The target was ribosome-binding factor A from the Terrabacteria group, a bacterial protein that assists maturation of the small ribosomal subunit.

Target sequence: MSNIKTERISDALIEQISYIIANEVKNGNIKFVTITDVKVSSDLSYAKVYFTVLDESKINETTKALKEASGFIRHELRDRVDIRQIPELTFVYDESIKHAQKIEDIIDKLHEEGK

Starting antibody Fv: VH: QVQLVQSGAEVKKPGASVKVSCKAFGYNFTIFYIHWVRQAPGQGLEWVGWIMPRIGFTNYAQKFQGRVTMTRDTSISTAYMELSRLRSDDTAVYYCARALGPNLGLDIWGQGTMVTVSS VL: DIQMTQSPSSVSASVGDRVTIACRASESVDDDLNWYQQRPGKAPQLLIYAASKLHSGVPSRFSGSGSGTDFTLTINSLQPEDFATYYCQQSSYSGSTFGGGTKLEIK

Predicted structure:
């Protein structure tokens, strides 16, 4: 409730950043990124952009590549979202997926070992 | 285990609509793209579109633009495909499938839903 | 839409043979190319993704190669269970397309 406008802006950013990464940034590892959430500040100065990658060994290199692409992504957003300013983007790996998969792996291992 | 389970077979008349469901089990439904792919009897695979369940944005094959609507209900981990103004050449098995990533292959497929369009 | 042309449309081969199936895109798809196997009455199964990466559980006799517009699926030393239909798919975020399929039949 604090900001229906902020929620709407976050959803638009998820959609448009996903599009830009997939279609406009032709970096092999970057285009395999899935954007899972965007949390934007109420004054639109800052946004955290959460992401996952298929290969966890590539998290650091992917984060660095996204940071290097952030200026290009912000530039492309100007024509794609109707907001008074485009926030500074910080890309953060979404740790919640690691946790969920680890639990599922433990459960599967227990079933295989059976008793 | 990880799986997609689809709704049962449908028989429809020309001009009607059909809505096929696809329920996900064993993984985080909201962060994987769901694709819909159809196959007419004796024919090849045809891509219909995808949905990203977290925010519900979609991309449809041009052939289906204006006739297909893809939605989801994240509270029950279920994706939907609705095809309207059905005609006889829409008769096909309709599959949902999970993508490994936005530009990657479809690693988990539903069992398929036969949709038959006949008068 | 990007067109995917798959050839041949069918091939007859014997157990132990080496088979090559080709897939050509109407424009570059980089390495966003996947291969599927489909047995009659079953859903497709992923074999190869990202042009050359073997999906989990797929036998090493399957391999994929190529980039850009020209791609190849190779099956070394065919087994009885490999007689099926094979599809390529370009998996662009902007829109995906399947090839027409290649039916692999026992000679």

The site included a target helix bearing Ile14, Glu15 and Tyr19, a loop with Lys31 and Phe32, and the strand from Val33 to Asp37, with Leu54 and Ile97 nearby. Numbering is sequential along each chain rather than by an antibody scheme. All structures and binding outcomes were computed, not measured.

## Candidate 1

With heavy-chain I31F and N103G in place, the antibody was predicted to bind worse than the starting design. Heavy-chain Ile31 had rested against target Thr36 and Ile97, while Asn103 had grazed target Ala22. No reliable bound structure emerged, so the cause remained unclear.

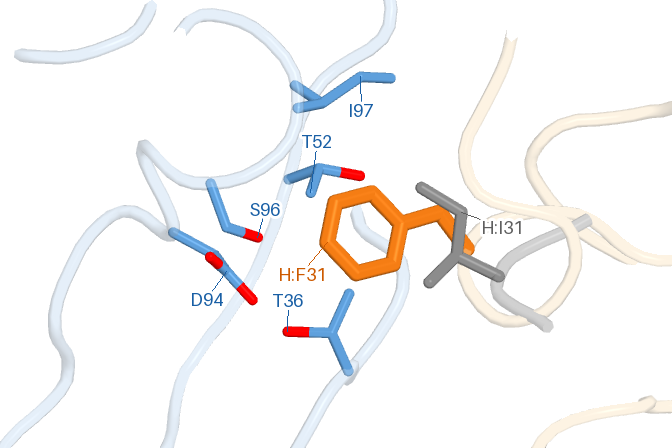
Heavy-chain I31F is shown near target Thr36 and Ile97, with the old side chain gray, the new one orange and target residues blue. Each close-up shows one of several predicted models, with close polar atoms joined by dashes; the text follows the consensus of the predictions, so the two can differ.

## Candidate 2

Heavy-chain R54W with light-chain D30Y loosened the predicted hold. Heavy-chain Arg54 had formed a salt bridge with target Asp37 and a hydrogen bond to the backbone of target Thr36, whereas light-chain Asp30 had no persistent partner. Losing the positive charge may have mattered, but the new complex was too uncertain to tell.

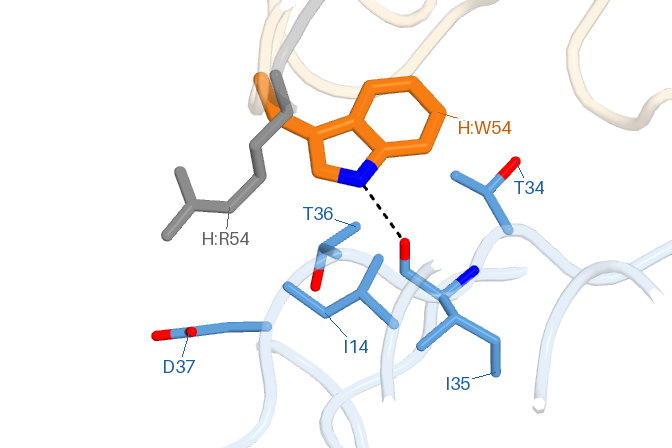
Heavy-chain R54W is shown near target Thr36 and Asp37.

## Candidate 3

Carrying heavy-chain I55H and light-chain Y49L, the antibody was expected to underperform the starting design. Heavy-chain Ile55 had lain against target Ile14, a nonpolar partner perhaps less suited to histidine. Light-chain Tyr49, a framework residue, had only brushed target Leu54. Neither replacement could be placed reliably.

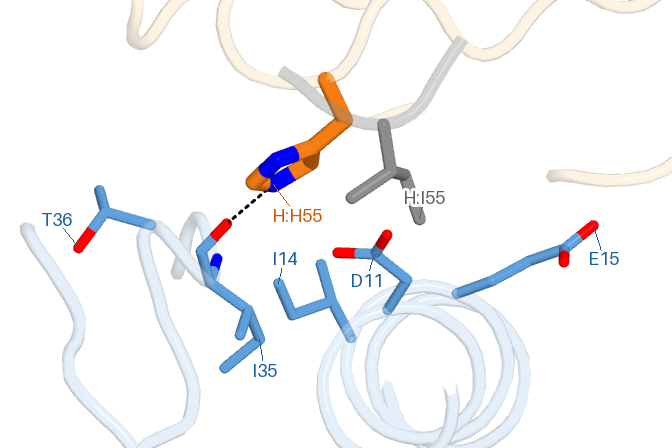
Heavy-chain I55H is shown near target Asp11, Ile14 and Glu15.

## Candidate 4

The effect of heavy-chain M52L and light-chain Y49F on predicted binding was negative. Heavy-chain Met52 had lightly touched target Thr34 and Ile35, as light-chain Tyr49 had target Leu54. These marginal contacts did not explain why such conservative mutations left no dependable complex.

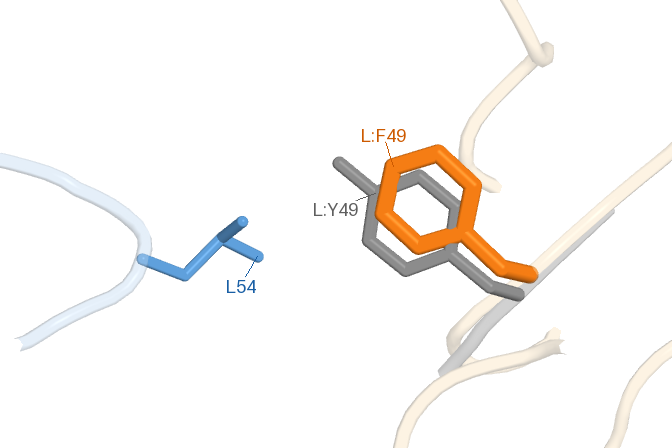
Light-chain Y49F is shown beside target Leu54.

## Candidate 5

With heavy-chain M52S and P102I, modelled binding was worse. Heavy-chain Pro102, in CDR-H3, had sat against target Val33 and Thr34. Removing its ring may have relaxed the loop, while serine offered less nonpolar surface than Met52, but no trustworthy structure was available to check either idea.

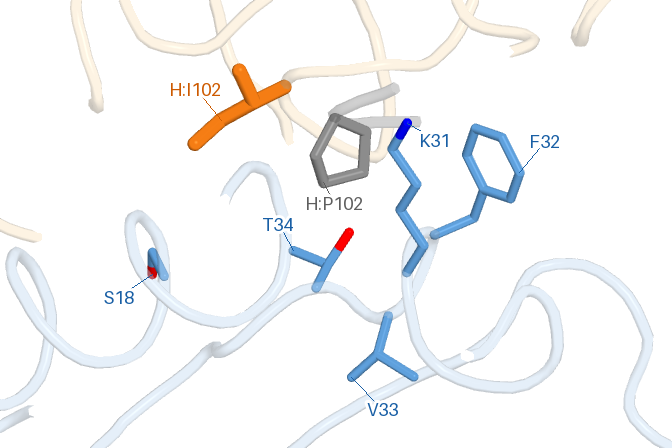
Heavy-chain P102I is shown near target Val33 and Thr34.

## Candidate 6

Heavy-chain M52S with light-chain Y93D gave a looser predicted hold and an unresolved binding mode. Light-chain Tyr93 had covered Ser18, Tyr19 and Ala22 on the target helix. A short, charged aspartate would plausibly cover that patch poorly, although its effect could not be separated from that of M52S.

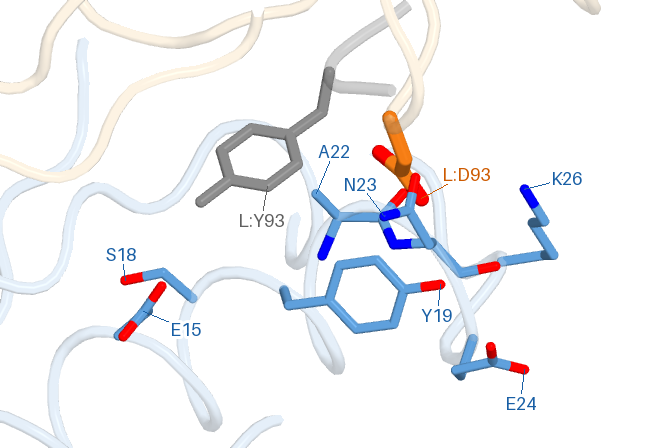
Light-chain Y93D, superimposed on the earlier design's pose, is shown near target Ser18, Tyr19 and Ala22.

## Candidate 7

With heavy-chain I31W and N103W included, the antibody was expected to bind less well than the starting design. Tryptophan may have crowded target Thr36 and Ile97 at the first position, or target Ala22 at the second. The resulting model was too uncertain to show either.

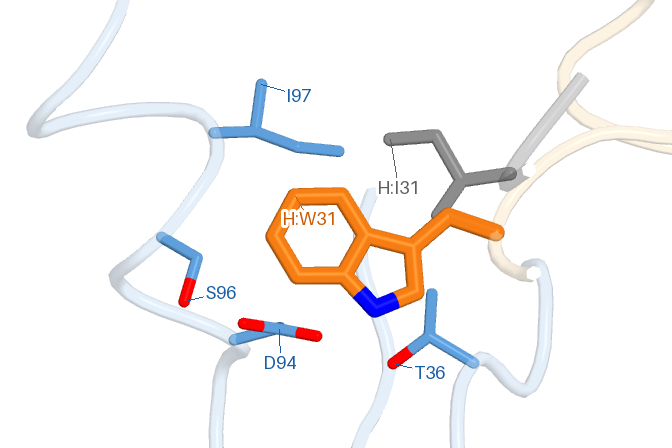
Heavy-chain I31W is shown near target Thr36, Asp94 and Ile97.

## Candidate 8

Heavy-chain P102S and light-chain D30Q had a negative effect on computed binding, and no clear arrangement emerged. Light-chain Asp30 had lacked a steady contact, whereas heavy-chain Pro102 had met target Val33 and Thr34. As in candidate 5, the proline may have been shaping the loop, though it was never mutated alone.

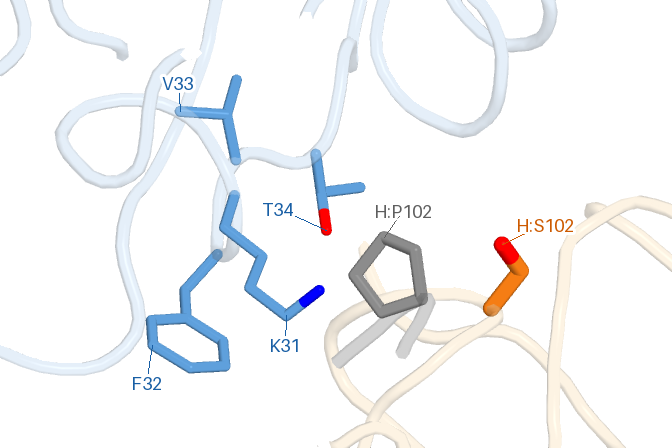
Heavy-chain P102S is shown beside target Lys31 through Thr34.

## Candidate 9

With heavy-chain L104M and light-chain A50L in place, predicted binding was worse, and the starting design remained the best so far. Heavy-chain Leu104 had leaned on target Phe32, which light-chain Ala50 had just reached. Altering both neighbours may have spoiled the fit around that ring, but the new contacts could not be established.

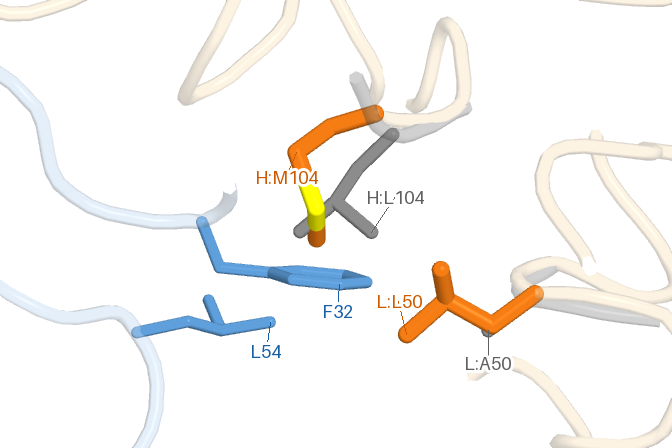
Heavy-chain L104M and light-chain A50L, superimposed on the earlier design's pose, are shown with target Phe32 and Leu54.

## Candidate 10

Heavy-chain L104I with light-chain Y93W made the predicted hold far tighter, and both mutations were carried forward. Heavy-chain Ile104 kept the contact with target Phe32. Light-chain Trp93 covered target Ser18, Tyr19 and Ala22 as tyrosine had, perhaps more fully with its larger ring system.

Elsewhere, heavy-chain Leu100 gained a backbone hydrogen bond to target Thr34 and packing against target Thr34 and Val53. This suggested that CDR-H3 had settled more closely onto the strands, though neither mutation could be credited alone.

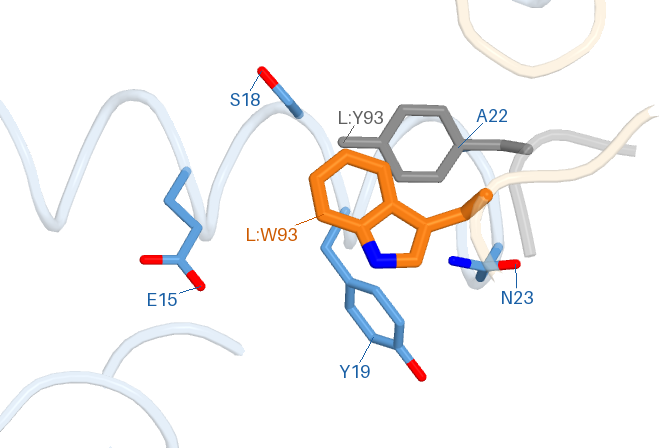
Light-chain Y93W is shown near target Ser18, Tyr19 and Ala22.

## Candidate 11

With heavy-chain I31F and I104S added, the antibody was expected to bind about as well as candidate 10, which stayed the best design so far. Heavy-chain Phe31 still met target Thr36 and Ile97, also reached Thr52 and Asp94, and made a backbone hydrogen bond to target Thr34. The small, polar heavy-chain Ser104, however, scarcely reached target Phe32.

Heavy-chain Leu100 exchanged packing on target Thr34 for Val33, and light-chain Tyr49 lost its packing against target Leu54. Gains and losses may have cancelled.

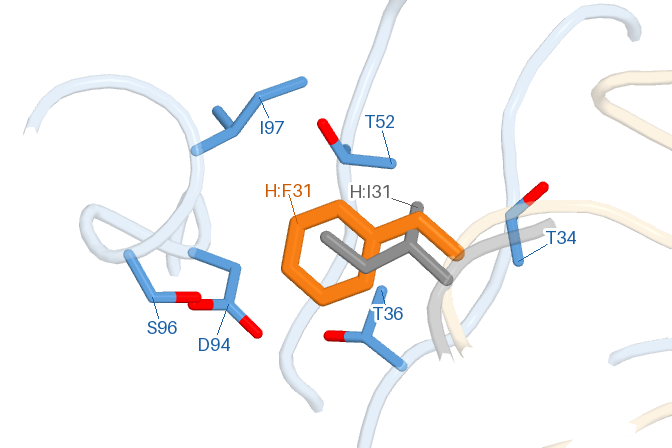
Heavy-chain I31F is shown near target Thr34, Thr36, Thr52, Asp94 and Ile97.

## Candidate 12

The effect of heavy-chain F57L and G101S on predicted binding was positive relative to candidate 10, and both were retained. Heavy-chain Leu57 lay against target Glu15, as phenylalanine had. Heavy-chain Ser101 skimmed target Lys31, Phe32 and Val33, where glycine had skimmed Thr34, and heavy-chain Ile104 gained contact with target Leu54. Serine, being less flexible than glycine, may have steadied CDR-H3, but the two mutations were not separated.

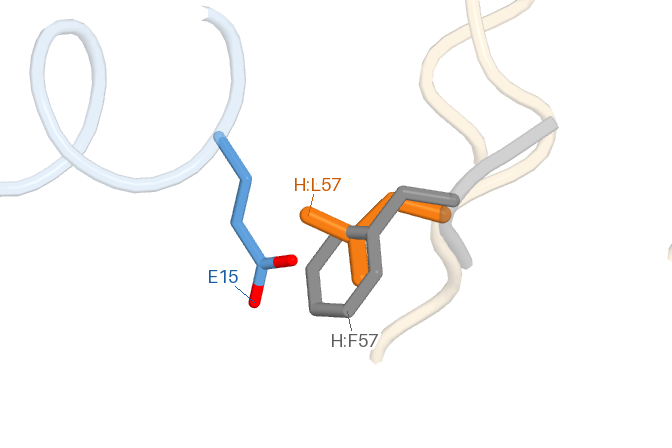
Heavy-chain F57L is shown beside target Glu15.

## Candidate 13

With heavy-chain R54K and I104L in place, the antibody was predicted to bind better than candidate 12 and became the best design so far. In candidate 12, heavy-chain Arg54 had only hydrogen-bonded to the backbone of target Thr36. Lysine instead formed a salt bridge with target Asp37 and packed against it and Ile14, plausibly suiting a spot that is partly acidic and partly nonpolar.

The restored heavy-chain Leu104 touched target Phe32 and Leu54 just as isoleucine had. The contacts therefore pointed to the lysine, although no variant isolated it.

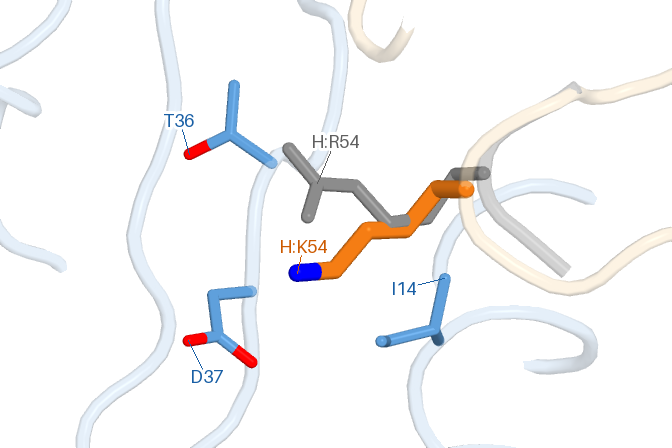
Heavy-chain R54K is shown with target Ile14, Thr36 and Asp37.

## Candidate 14

Heavy-chain Y33N with L57H left the predicted hold far looser than that of candidate 13. Heavy-chain Tyr33 had grazed target Ser18, whereas asparagine found no lasting partner, and heavy-chain His57 kept little of leucine's contact with target Glu15. Packing was also lost between heavy-chain Lys54 and target Asp37, and between heavy-chain Leu100 and target Val53. The more polar pair may thus have unsettled the wider interface, and neither mutation was kept.

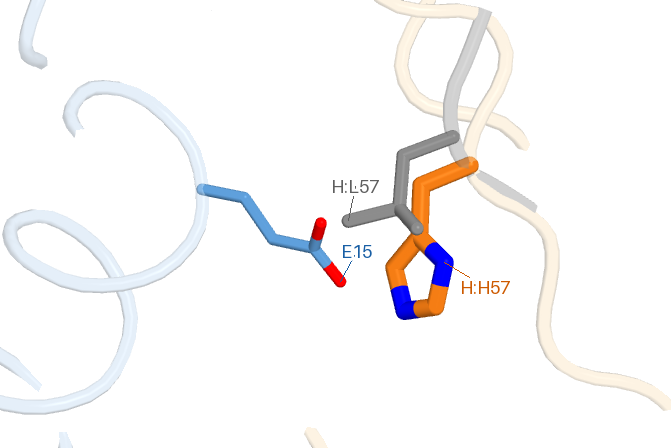
Heavy-chain L57H is shown beside target Glu15.

## Candidate 15

Carrying heavy-chain L57K and L100V, the antibody was expected to fall far short of candidate 13. Heavy-chain Lys57 kept the packing against target Glu15 and added a salt bridge to it. Heavy-chain Val100 preserved the backbone hydrogen bond to target Thr34 but lost leucine's packing against Thr34, Val53 and Leu54.

Heavy-chain Leu104 also came away from target Leu54, and light-chain Trp93 from target Ala22. Valine was probably too short for this patch, and the new charge pair apparently did not compensate.

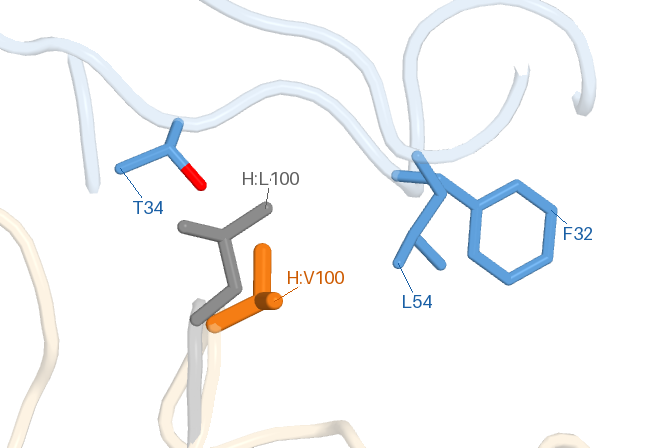
Heavy-chain L100V is shown near target Phe32, Thr34 and Leu54, with the old binder superimposed on the new pose.

## Final design and target preferences

Candidate 13 was the best overall and was predicted to bind far better than the starting design. It differed from the start by heavy-chain R54K, F57L and G101S and light-chain Y93W.

Final sequence: VH: QVQLVQSGAEVKKPGASVKVSCKAFGYNFTIFYIHWVRQAPGQGLEWVGWIMPKIGLTNYAQKFQGRVTMTRDTSISTAYMELSRLRSDDTAVYYCARALSPNLGLDIWGQGTMVTVSS VL: DIQMTQSPSSVSASVGDRVTIACRASESVDDDLNWYQQRPGKAPQLLIYAASKLHSGVPSRFSGSGSGTDFTLTINSLQPEDFATYYCQQSSWSGSTFGGGTKLEIK

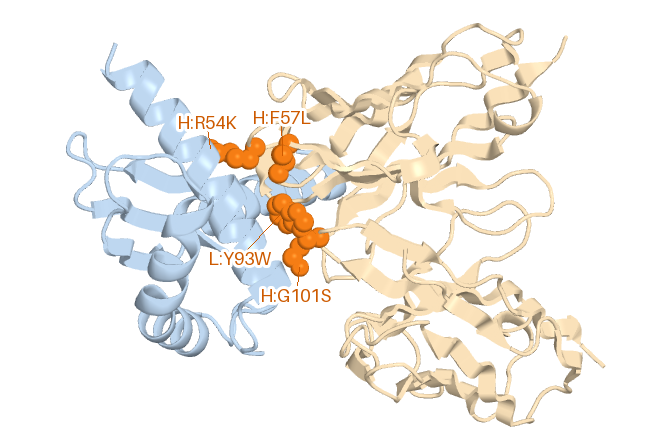
The whole final complex is shown with the target pale blue, the antibody pale orange and the side chains that differ from the start as orange spheres.

The final interface was modelled with confidence, but because mutations came in pairs, preferences at single positions remained inferences. Around target Phe32, Thr34, Val53 and Leu54, the predictions favored nonpolar side chains with enough reach: leucine at heavy-chain 100 and leucine or isoleucine at 104, flanked by light-chain Tyr49 and Ala50. Along the target helix, they favored a large aromatic at light-chain 93 and aliphatic residues at heavy-chain 55 and 57. Heavy-chain Ile31 covered target Thr36 and Ile97, where phenylalanine was accommodated in one pairing. Complementary charges completed the site, with heavy-chain Lys54 facing target Asp37, light-chain Asp30 facing target Lys26, and light-chain Asp31 and Asp32 facing target Lys31.

The predictions disfavored pairs that shortened heavy-chain Leu100, replaced heavy-chain Tyr33, Met52 or Pro102, or put histidine at heavy-chain 55 or 57. The same held for pairs with tryptophan at heavy-chain 31, 54 or 103, or aspartate at light-chain 93. Overall, they favored adding a salt bridge only where the surrounding nonpolar packing was preserved.